Antibody mutations against a Gallibacterium tail protein

The surface this antibody covers on the Gallibacterium tail protein is largely helical. It combines exposed hydrophobic side chains with scattered polar and charged ones, and it extends onto the target's C-terminal tail.

Target sequence: MTKVKTDNQKTVTLTTKIKRGENTITDIVINKPNVFALKGLKLVDVLNVDVDAITKLLPRVTSPALTEMEIKSLDIVDFTELATSVITFFIKPDQLETA

Starting antibody Fv: VH: QVQLQQSGPGLVKPSGTLSLTCAVSGASSFENAMVSWVRQSPGRGLEWIGGIIHSRIALYSPSLKSRVTMSVDQPKNQFSLHLTSVTAADTAVYYCARYYRSKDYWGQGTLVTVSS VL: DIQLTQSPSSLSVSVGDRVTITCRASQAIGNNLAWYQQKPGKAPKLLLYAASTLQSGVPSRFSGSGSGTDFTLTISSLQPEDFATYYCQHQGFIRFFGGGTKVEIK

A model of the two together, with the target as the first chain:
């Protein structure tokens, strides 16, 4: 049996943990955005990795759902990893290169 | 004030490699959400060559993909273009550009002539 | 690949005229269309993105409309500084420019 694994999720491990009371969040699952995840956002802003647009998008697609405040407080490396991970869902695989 | 300064040779021999660098000042490298190279020639108009999203994801024009590489030197806040196997058709003014928060910033342009 | 066809390729107009430039995409691109202005010897300058959103600092006499395949840039009353070449661009992940429209003094 050959099952093509459709990647509707990506997991990002944070370099700087997020604290919620006694709990810490280390791994964030990013789910493939649907049409509702883009509500109120301009696609061009998401594609250009606009910080305000990505900050509004990530709460809608992360598990656990991150808050905008938590996203604004992220280490730059962690924000970059989350942002690029969600953006890759919009790119055809044959167009994707690593810089 | 954000400024983009281009550098690199303006003359390249046929079959050689065109190499250009763009240095960004007045902004952090994190603020380079999209950086790109665009060229312009009289016969072809403006042509997007490729771009790098958030220093991670490179995308290239399909017509140039086999010959183009872009790279980022994030500590120096610089990004570069390499175009191999050049011919006279690659003679153009080359621009680097930076897009952040719906604003575009452009380098001064570099005329690159492919000639023996 | 997306092909963008601009019309007209050039215009001869006078200060004060209403200018309309069109851009037609070879397939539907939603509203992912930008307009650039370029003067001789200068880099292009972004005027509008997302078909109709005016870039900060761009005069309100510039406006854009359209979605899908047919897009329009309008200059409501042409000023002396508006003589330039105008390009549309599809702003997908892979980007494509139109052929340009040169706006010249009559």
């Amino acid at each position: 049996m050959t099952k093509v694994k459709t990647d509707n999720q990506k997991t990002v491990t944070l370099t700087t943990k997020i604290k919620r009371g006694e709990n810490t969040i280390t791994d964030i699952v990013i789910n493939k955005p649907n049409v509702f995840a883009l509500k109120g956002l301009k696609l061009v802003d998401v594609l250009n990795v606009d910080v305000d647009a990505i900050t509004k998008l990530l709460p809608r697609v992360t598990s656990p759902a991150l808050t905008e405040m938590e996203i604004k407080s992220l280490d730059i490396v962690d924000f970059t990893e989350l942002a690029t991970s969600v953006i890759t869902f919009f790119i055809k695989p044959d167009q994707l290169e690593t810089a | 004030q954000v400024q983009l300064q281009q550098s690199g040779p303006g003359l390249v021999k046929p079959s050689g490699t065109l190499s250009l660098t763009c240095a960004v000042s007045g902004a952090s490298s994190f603020e380079n959400a999209m950086v790109s190279w665009v060229r312009q020639s009289p016969g072809r108009g403006l042509e997007w060559i490729g771009g790098i999203i958030h220093s991670r994801i490179a995308l290239y024009s399909p017509s140039l993909k086999s010959r183009v590489t872009m790279s980022v030197d994030q500590p120096k806040n610089q990004f570069s273009l390499h175009l191999t196997s050049v011919t006279a058709a690659d003679t153009a003014v080359y621009y680097c550009a930076r897009y952040y928060r719906s604003k575009d910033y452009w380098g001064q342009g570099t005329l690159v002539t492919v000639s023996s | 690949d997306i092909q963008l066809t601009q019309s007209p390729s050039s215009l001869s107009v006078s200060v004060g005229d209403r200018v309309t430039i069109t851009c037609r995409a070879s397939q539907a691109i939603g509203n992912n269309l930008a307009w650039y202005q370029q003067k001789p010897g200068k880099a292009p300058k972004l005027l509008l993105y997302a078909a109709s959103t005016l870039q900060s600092g761009v005069p309100s006499r510039f406006s854009g409309s359209g979605s899908g395949t047919d897009f329009t840039l309008t200059i409501s009353s042409l000023q002396p500084e508006d003589f330039a070449t105008y390009y549309c661009q599809h702003q997908g992940f892979i980007r494509f420019f139109g052929g340009g429209t040169k706006v010249e003094i009559k």

HC and LC denote the antibody's heavy and light chains, each numbered sequentially along the sequence shown. All structures and outcomes here are computed, and none has been measured. Each design is built on the best one so far, called the template, and compared with it. At the start, HC CDR2 lies along target T80 to A99, while LC CDR3 reaches target V44, L47, N48, I87, F90 and I91.

The first design combines HC F30M and Y60G with LC G92Y and F93Y. In the starting model, HC F30 rests on target I76 and HC Y60 on target E97. LC G92 only grazes target L47, and LC F93 sits against target L47, I87, F90 and I91. The design ranks higher and becomes the template. LC Y92 now covers target L43, L47 and F90 and hydrogen-bonds to the F90 backbone. LC Y93 lies against target F90, I91 and Q95 and bonds to the K92 backbone. The new HC residues make little contact. Placing a ring over a hydrophobic patch that glycine left open is a plausible gain, though the four mutations cannot be separated.

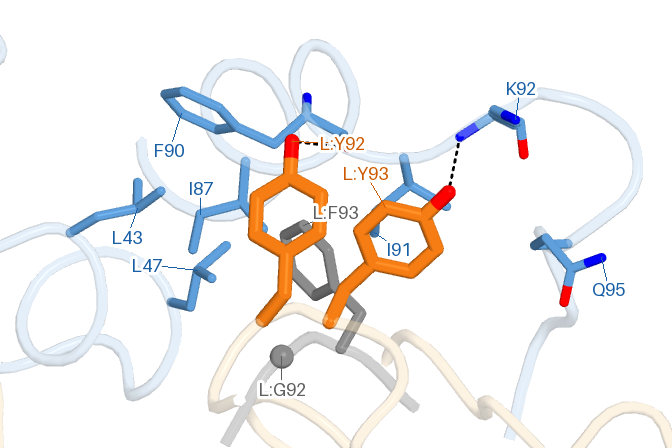
LC G92Y and F93Y beside target L43, L47, F90 and I91, with old side chains gray, new ones orange and target residues blue. In every panel, a dashed line is a polar contact in that particular model; the text goes by what most predictions agree on, which may be fewer bonds.

Next come LC A50N and I94Y. LC A50, in CDR2, contacts target K42, while LC I94, in CDR3, just brushes target Q95. The pair is predicted to be severely damaging. The model cannot place the antibody with confidence, so there are no new contacts to interpret. Both replacements are larger, and crowding at either site is possible.

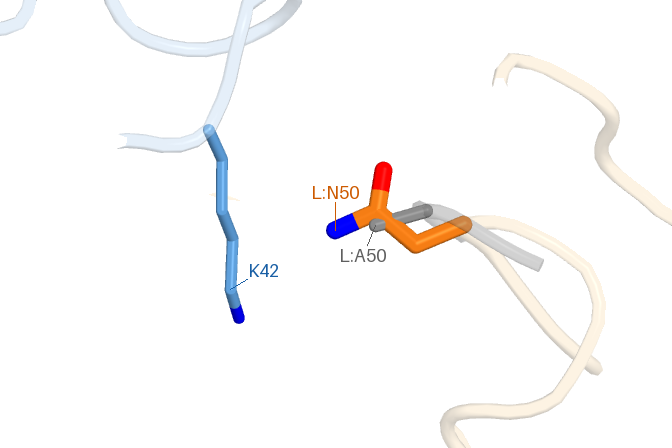
LC A50N next to target K42.

LC Y93D and I94N change neighbouring CDR3 residues: the tyrosine that meets target F90, I91, K92 and Q95, and the isoleucine at the edge of Q95. This design ranks far lower, with no reliable binding geometry. Aspartate would put a charge against hydrophobic side chains and remove the ring covering them, a likely cost, although LC N94 may contribute.

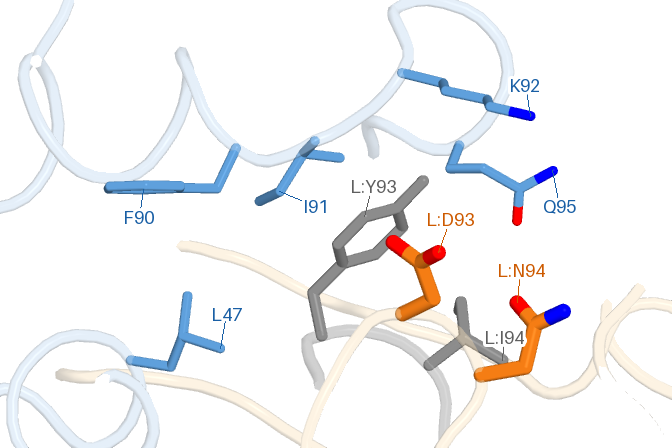
LC Y93D and I94N laid onto the template's pose, near target F90, I91, K92 and Q95.

LC Y92R alone replaces the ring lying over target L43, L47 and F90. The design falls far below the template, and its placement on the target becomes uncertain. Arginine is large, but its charged tip needs water or polar partners, and this greasy patch probably offers too little of either.

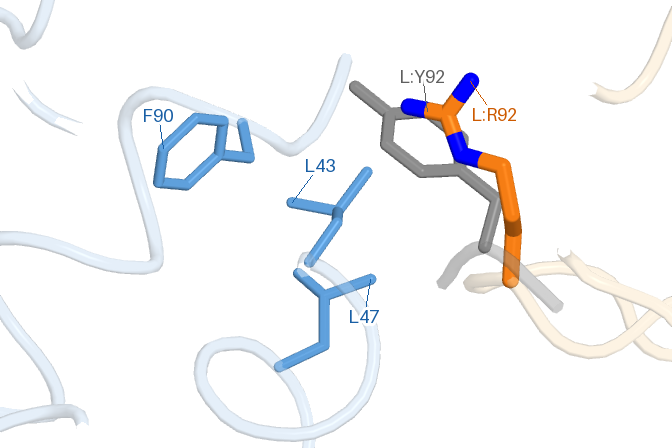
LC Y92R facing target L43, L47 and F90.

In LC Y93T with R95D, the mutated residues are the tyrosine beside target F90 and I91 and the arginine that hydrogen-bonds to target N48. The predicted damage is large, and again no dependable complex emerges. Threonine has much less surface than tyrosine, while aspartate shortens the arginine's reach and reverses its charge. Either could explain the result.

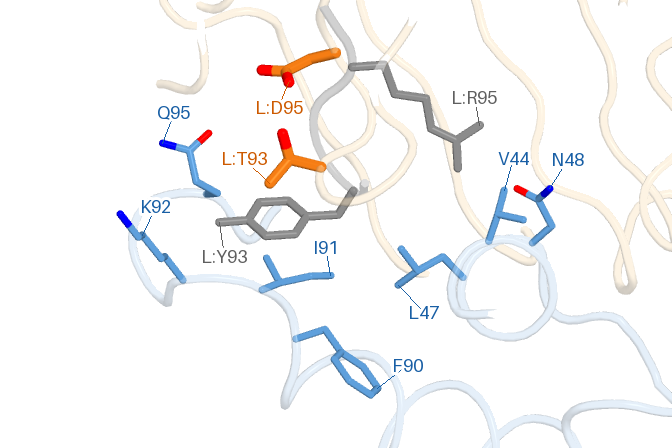
LC Y93T and R95D laid onto the template's pose, with target N48, F90, I91 and Q95.

LC Y92F removes the hydroxyl from the tyrosine that covers target L43, L47 and F90 and bonds to the F90 backbone. It is predicted to be tolerated, ranking about level, and the template stays. Phenylalanine keeps L43 and L47 but loses both the packing and the hydrogen bond at F90. The ring's cover of the leucines therefore seems to matter more than the hydroxyl.

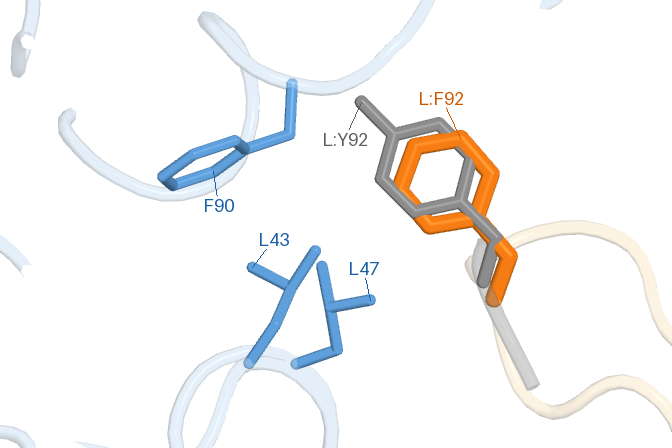
LC Y92F with target L43, L47 and F90.

HC R101M alters a CDR3 arginine that forms salt bridges with target D50 and D52 in the template. The design ranks lower. Methionine still touches D50, but it offers the carboxylate neither a charge nor a good hydrogen bond. This acidic spot appears to prefer a polar partner.

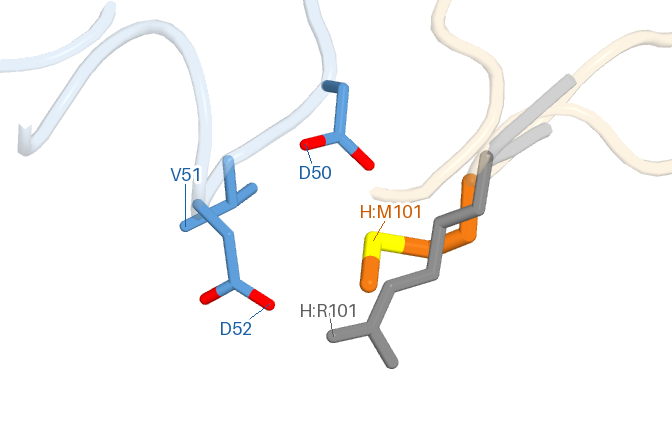
HC R101M near target D50, V51 and D52.

HC S55F puts a large ring in CDR2, where the serine only skims target A99. The ranking is essentially unchanged, and the mutation is not kept. Phenylalanine finds no lasting contact with the target, which probably explains why its extra hydrophobic surface earns nothing.

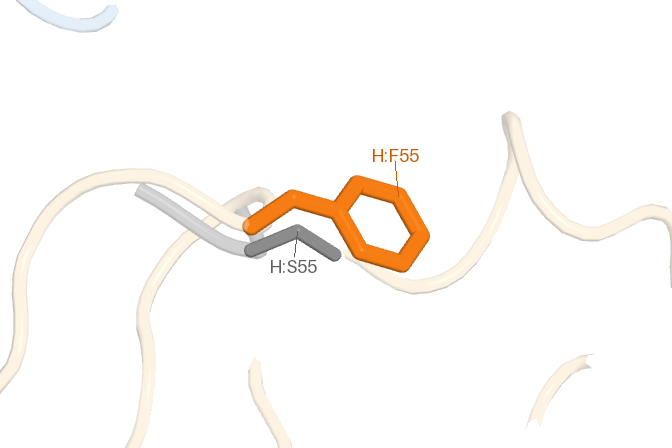
HC S55F, with no target residue close enough to be drawn.

Also in CDR2 are HC H54A and I57L. HC H54 contacts target V49, T80 and T84 and hydrogen-bonds to T80, while HC I57 rests on T84 in the template. This design ranks far higher and takes over as the template. HC A54 retains only V49, but HC L57 spreads across target T84, I87, T88 and L96. LC Y93 also gains a hydrogen bond to target Q95. Removing the bulky histidine may let the loop settle against the helix, and leucine may fit that surface well, but the credit belongs to the pair.

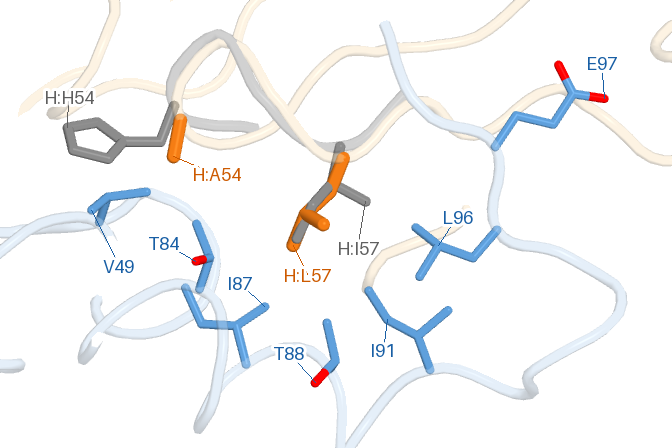
HC H54A and I57L with target V49, T84, I87, T88 and L96.

Another design joins HC A33D and I52M to LC Q91M and Y92V. HC A33 lies at the fringe of target N48 and V49, and HC I52 touches target A99. LC Q91 contacts target V44, and LC Y92 covers target L43 and L47 while bonding to the F90 backbone. Together the mutations are predicted to be strongly damaging. HC D33 and M52 hardly reach the target, and LC M91 keeps V44. LC V92 touches target L43, V44 and L47 without the hydrogen bond. Losing the ring or adding a charge near V49 could hurt, but neither is isolated.

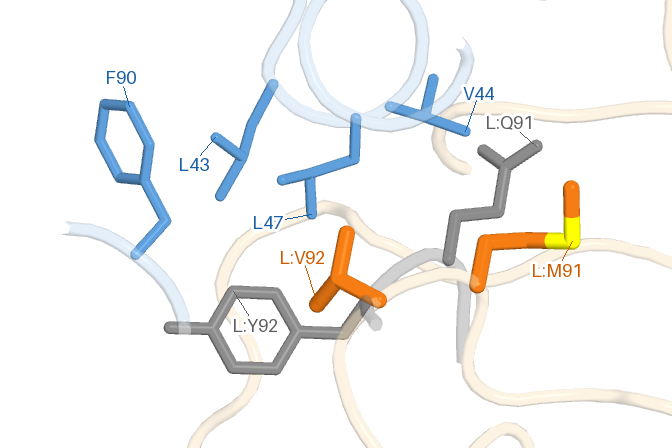
LC Q91M and Y92V beside target L43, V44, L47 and F90.

HC L57I with R101S restores isoleucine where leucine meets target T84, I87, T88 and L96, and removes the arginine paired with target D50 and D52. The combination is predicted to be tolerated, with no clear gain, so the template is unchanged. HC I57 holds much the same surface, exchanging L96 for I91, and HC S101 hydrogen-bonds to D50. Unless the mutations offset each other, the salt bridges seem dispensable when a polar contact remains. The result also hints that HC H54A mattered in the earlier gain.

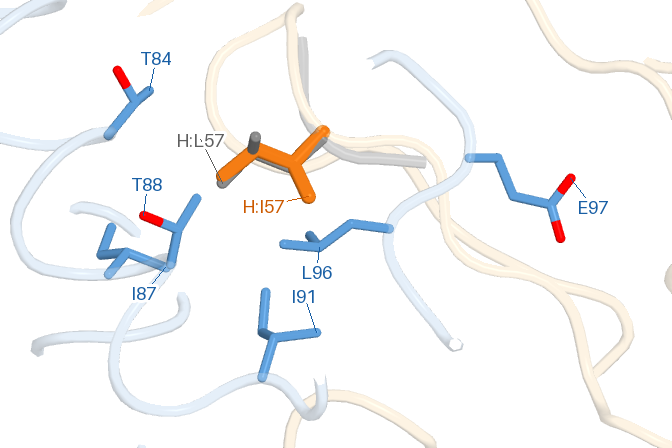
HC L57I among target T84, I87, T88, I91 and L96.

HC I53L, A58T and L59F are tested with LC Y93L. HC I53 contacts target I87, HC A58 pairs backbone to backbone with target E97 and touches A99, and HC L59 lies on target I91 and L96. LC Y93 meets target F90, I91, K92 and Q95. The design ranks much lower. HC L53 adds target N48 and V49, but HC T58 loses the backbone pairing, and both HC F59 and LC L93 keep only I91. A looser hold on the target's tail is a likely cause, though no single mutation can be blamed.

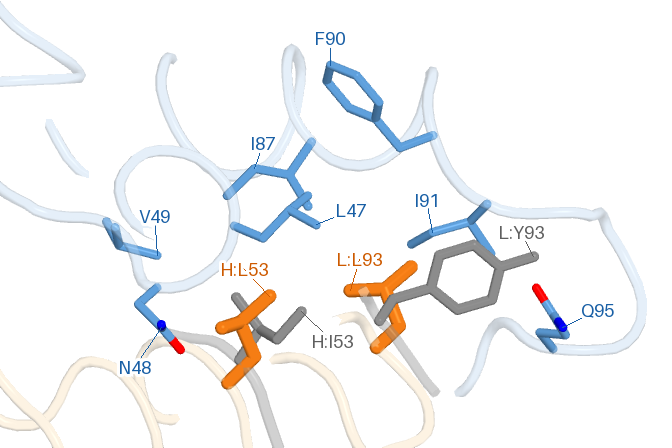
HC I53L and LC Y93L with target N48, V49, I87, F90 and I91.

HC A58I on its own enlarges the alanine that lies against target E97 and A99 and shares a backbone hydrogen bond with E97. It is predicted to be advantageous and is carried into the template. Isoleucine keeps the same partners and the same bond, so the contacts do not explain the gain. It may bury more surface or favor an extended backbone. Branching alone seems an incomplete explanation, since threonine, in a different combination, loses the pairing.

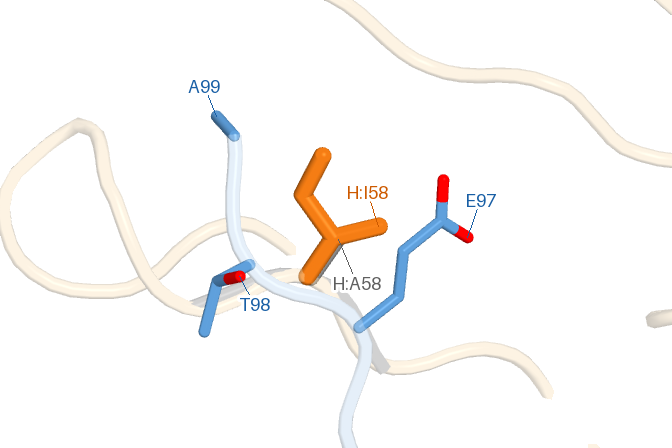
HC A58I alongside target E97, T98 and A99.

LC Y93L and R95K each preserve some of the original chemistry. The tyrosine packs against target F90, I91 and Q95 and bonds to Q95 and the K92 backbone, and the arginine bonds to target N48. The ranking drops sharply. LC L93 reaches target L47, F90 and I91 but cannot make the side-chain hydrogen bonds, and LC K95 has no stable partner. Hydrophobicity at one position and positive charge at the other are apparently not enough.

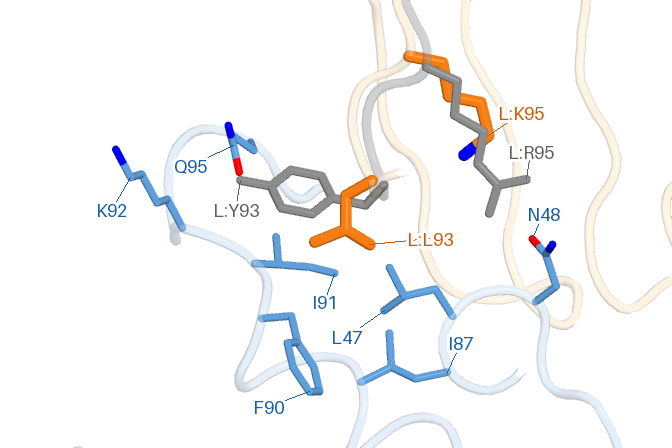
LC Y93L and R95K near target L47, N48, F90, I91 and Q95.

HC N32D and LC N32L change an asparagine in each chain's CDR1. The HC residue touches target V51, and the LC residue touches target L43. This pair is predicted to be damaging. HC D32 makes only glancing contact with target N48, V49 and V51, whereas LC L32 keeps L43 and adds V44. A negative charge close to target D50 and D52 may be the cost, although the leucine is not tested separately.

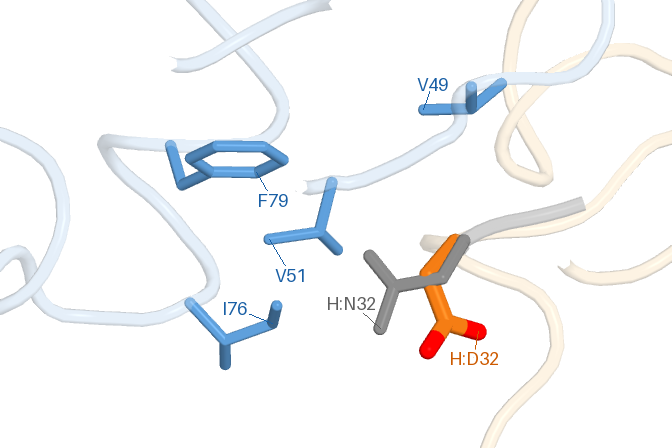
HC N32D with target V49, V51, I76 and F79.

LC R95P changes only the arginine that hydrogen-bonds to target N48. The design ranks far lower. Proline makes no sustained contact, and nearby LC Y92 loses target L47 and its bond to the F90 backbone. Proline probably reshapes CDR3 as well as removing the N48 bond, which is also absent with lysine at this position.

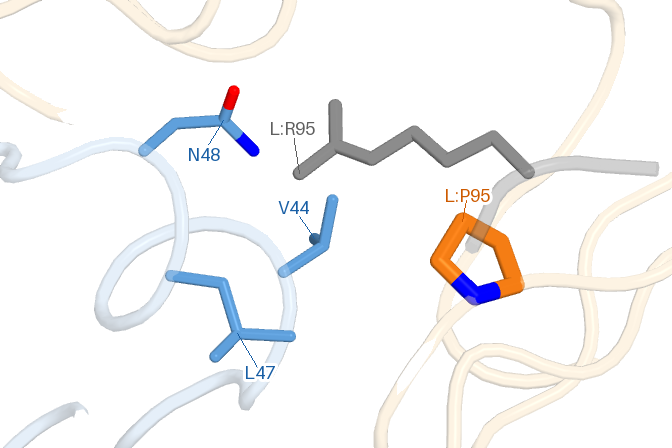
LC R95P near target V44, L47 and N48.

HC L57F and LC Y92L exchange aliphatic and aromatic character at two sites. HC L57 lies on target T84, I87, T88 and L96, and LC Y92 on target L43 and L47, with its bond to the F90 backbone. The predicted effect is heavily damaging. HC F57 trades I87 for I91, while HC I53 loses I87 and HC L59 loses I91. LC L92 keeps the leucines but not the bond. The new ring may displace its CDR2 neighbours, and leucine may cover the other patch less fully than an aromatic residue.

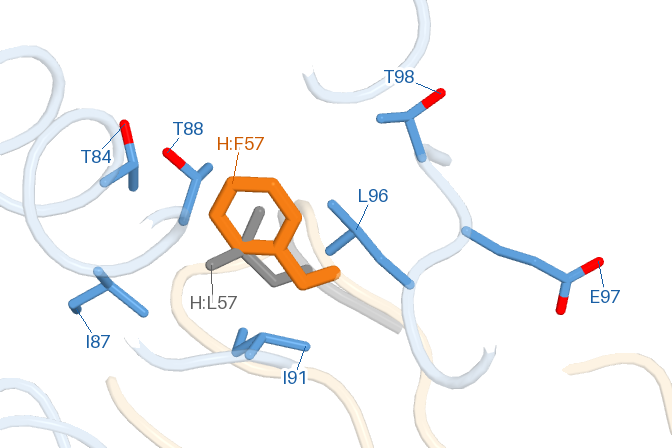
HC L57F against target T84, I87, T88, I91 and L96.

The best design overall is the template reached with HC A58I. It carries HC F30M, H54A, I57L, A58I and Y60G with LC G92Y and F93Y. It ranks far higher than the starting antibody, and its interface is predicted with confidence.

Final antibody Fv: VH: QVQLQQSGPGLVKPSGTLSLTCAVSGASSMENAMVSWVRQSPGRGLEWIGGIIASRLILGSPSLKSRVTMSVDQPKNQFSLHLTSVTAADTAVYYCARYYRSKDYWGQGTLVTVSS VL: DIQLTQSPSSLSVSVGDRVTITCRASQAIGNNLAWYQQKPGKAPKLLLYAASTLQSGVPSRFSGSGSGTDFTLTISSLQPEDFATYYCQHQYYIRFFGGGTKVEIK

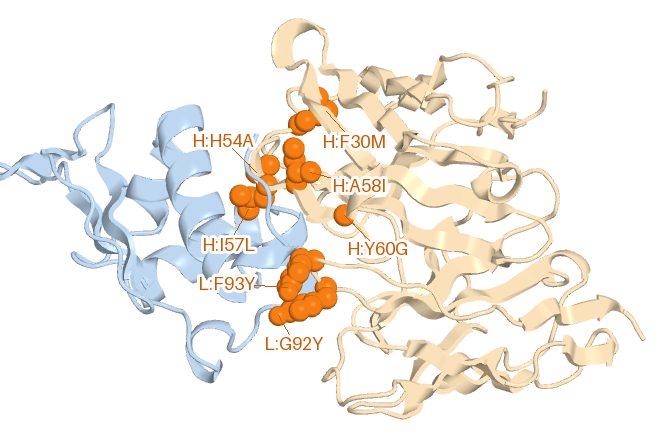
The whole final complex, with the target pale blue, the antibody pale orange and side chains that differ from the start shown as orange spheres.

The predictions favor a binder that covers the target's hydrophobic helical surface and holds on to its tail. LC 92 suits an aromatic ring, tyrosine or phenylalanine, over target L43 and L47. LC 93 suits tyrosine, which combines packing on target F90 and I91 with hydrogen bonds along the tail. In HC CDR2, the favored arrangement has a small residue at 54, leucine or isoleucine at 57 against target T84, I87 and T88, and isoleucine at 58 with its backbone paired to target E97. Among the polar contacts, the models favor arginine at LC 95 for target N48, and arginine or possibly serine at HC 101 for target D50.

The predictions argue against arginine at LC 92, proline at LC 95 and methionine at HC 101, and show no benefit from a ring at HC 55. On weaker evidence, from combined mutations, they also discourage non-aromatic residues at LC 92 or 93, other replacements of LC R95, phenylalanine at HC 57, and added negative charge in HC CDR1.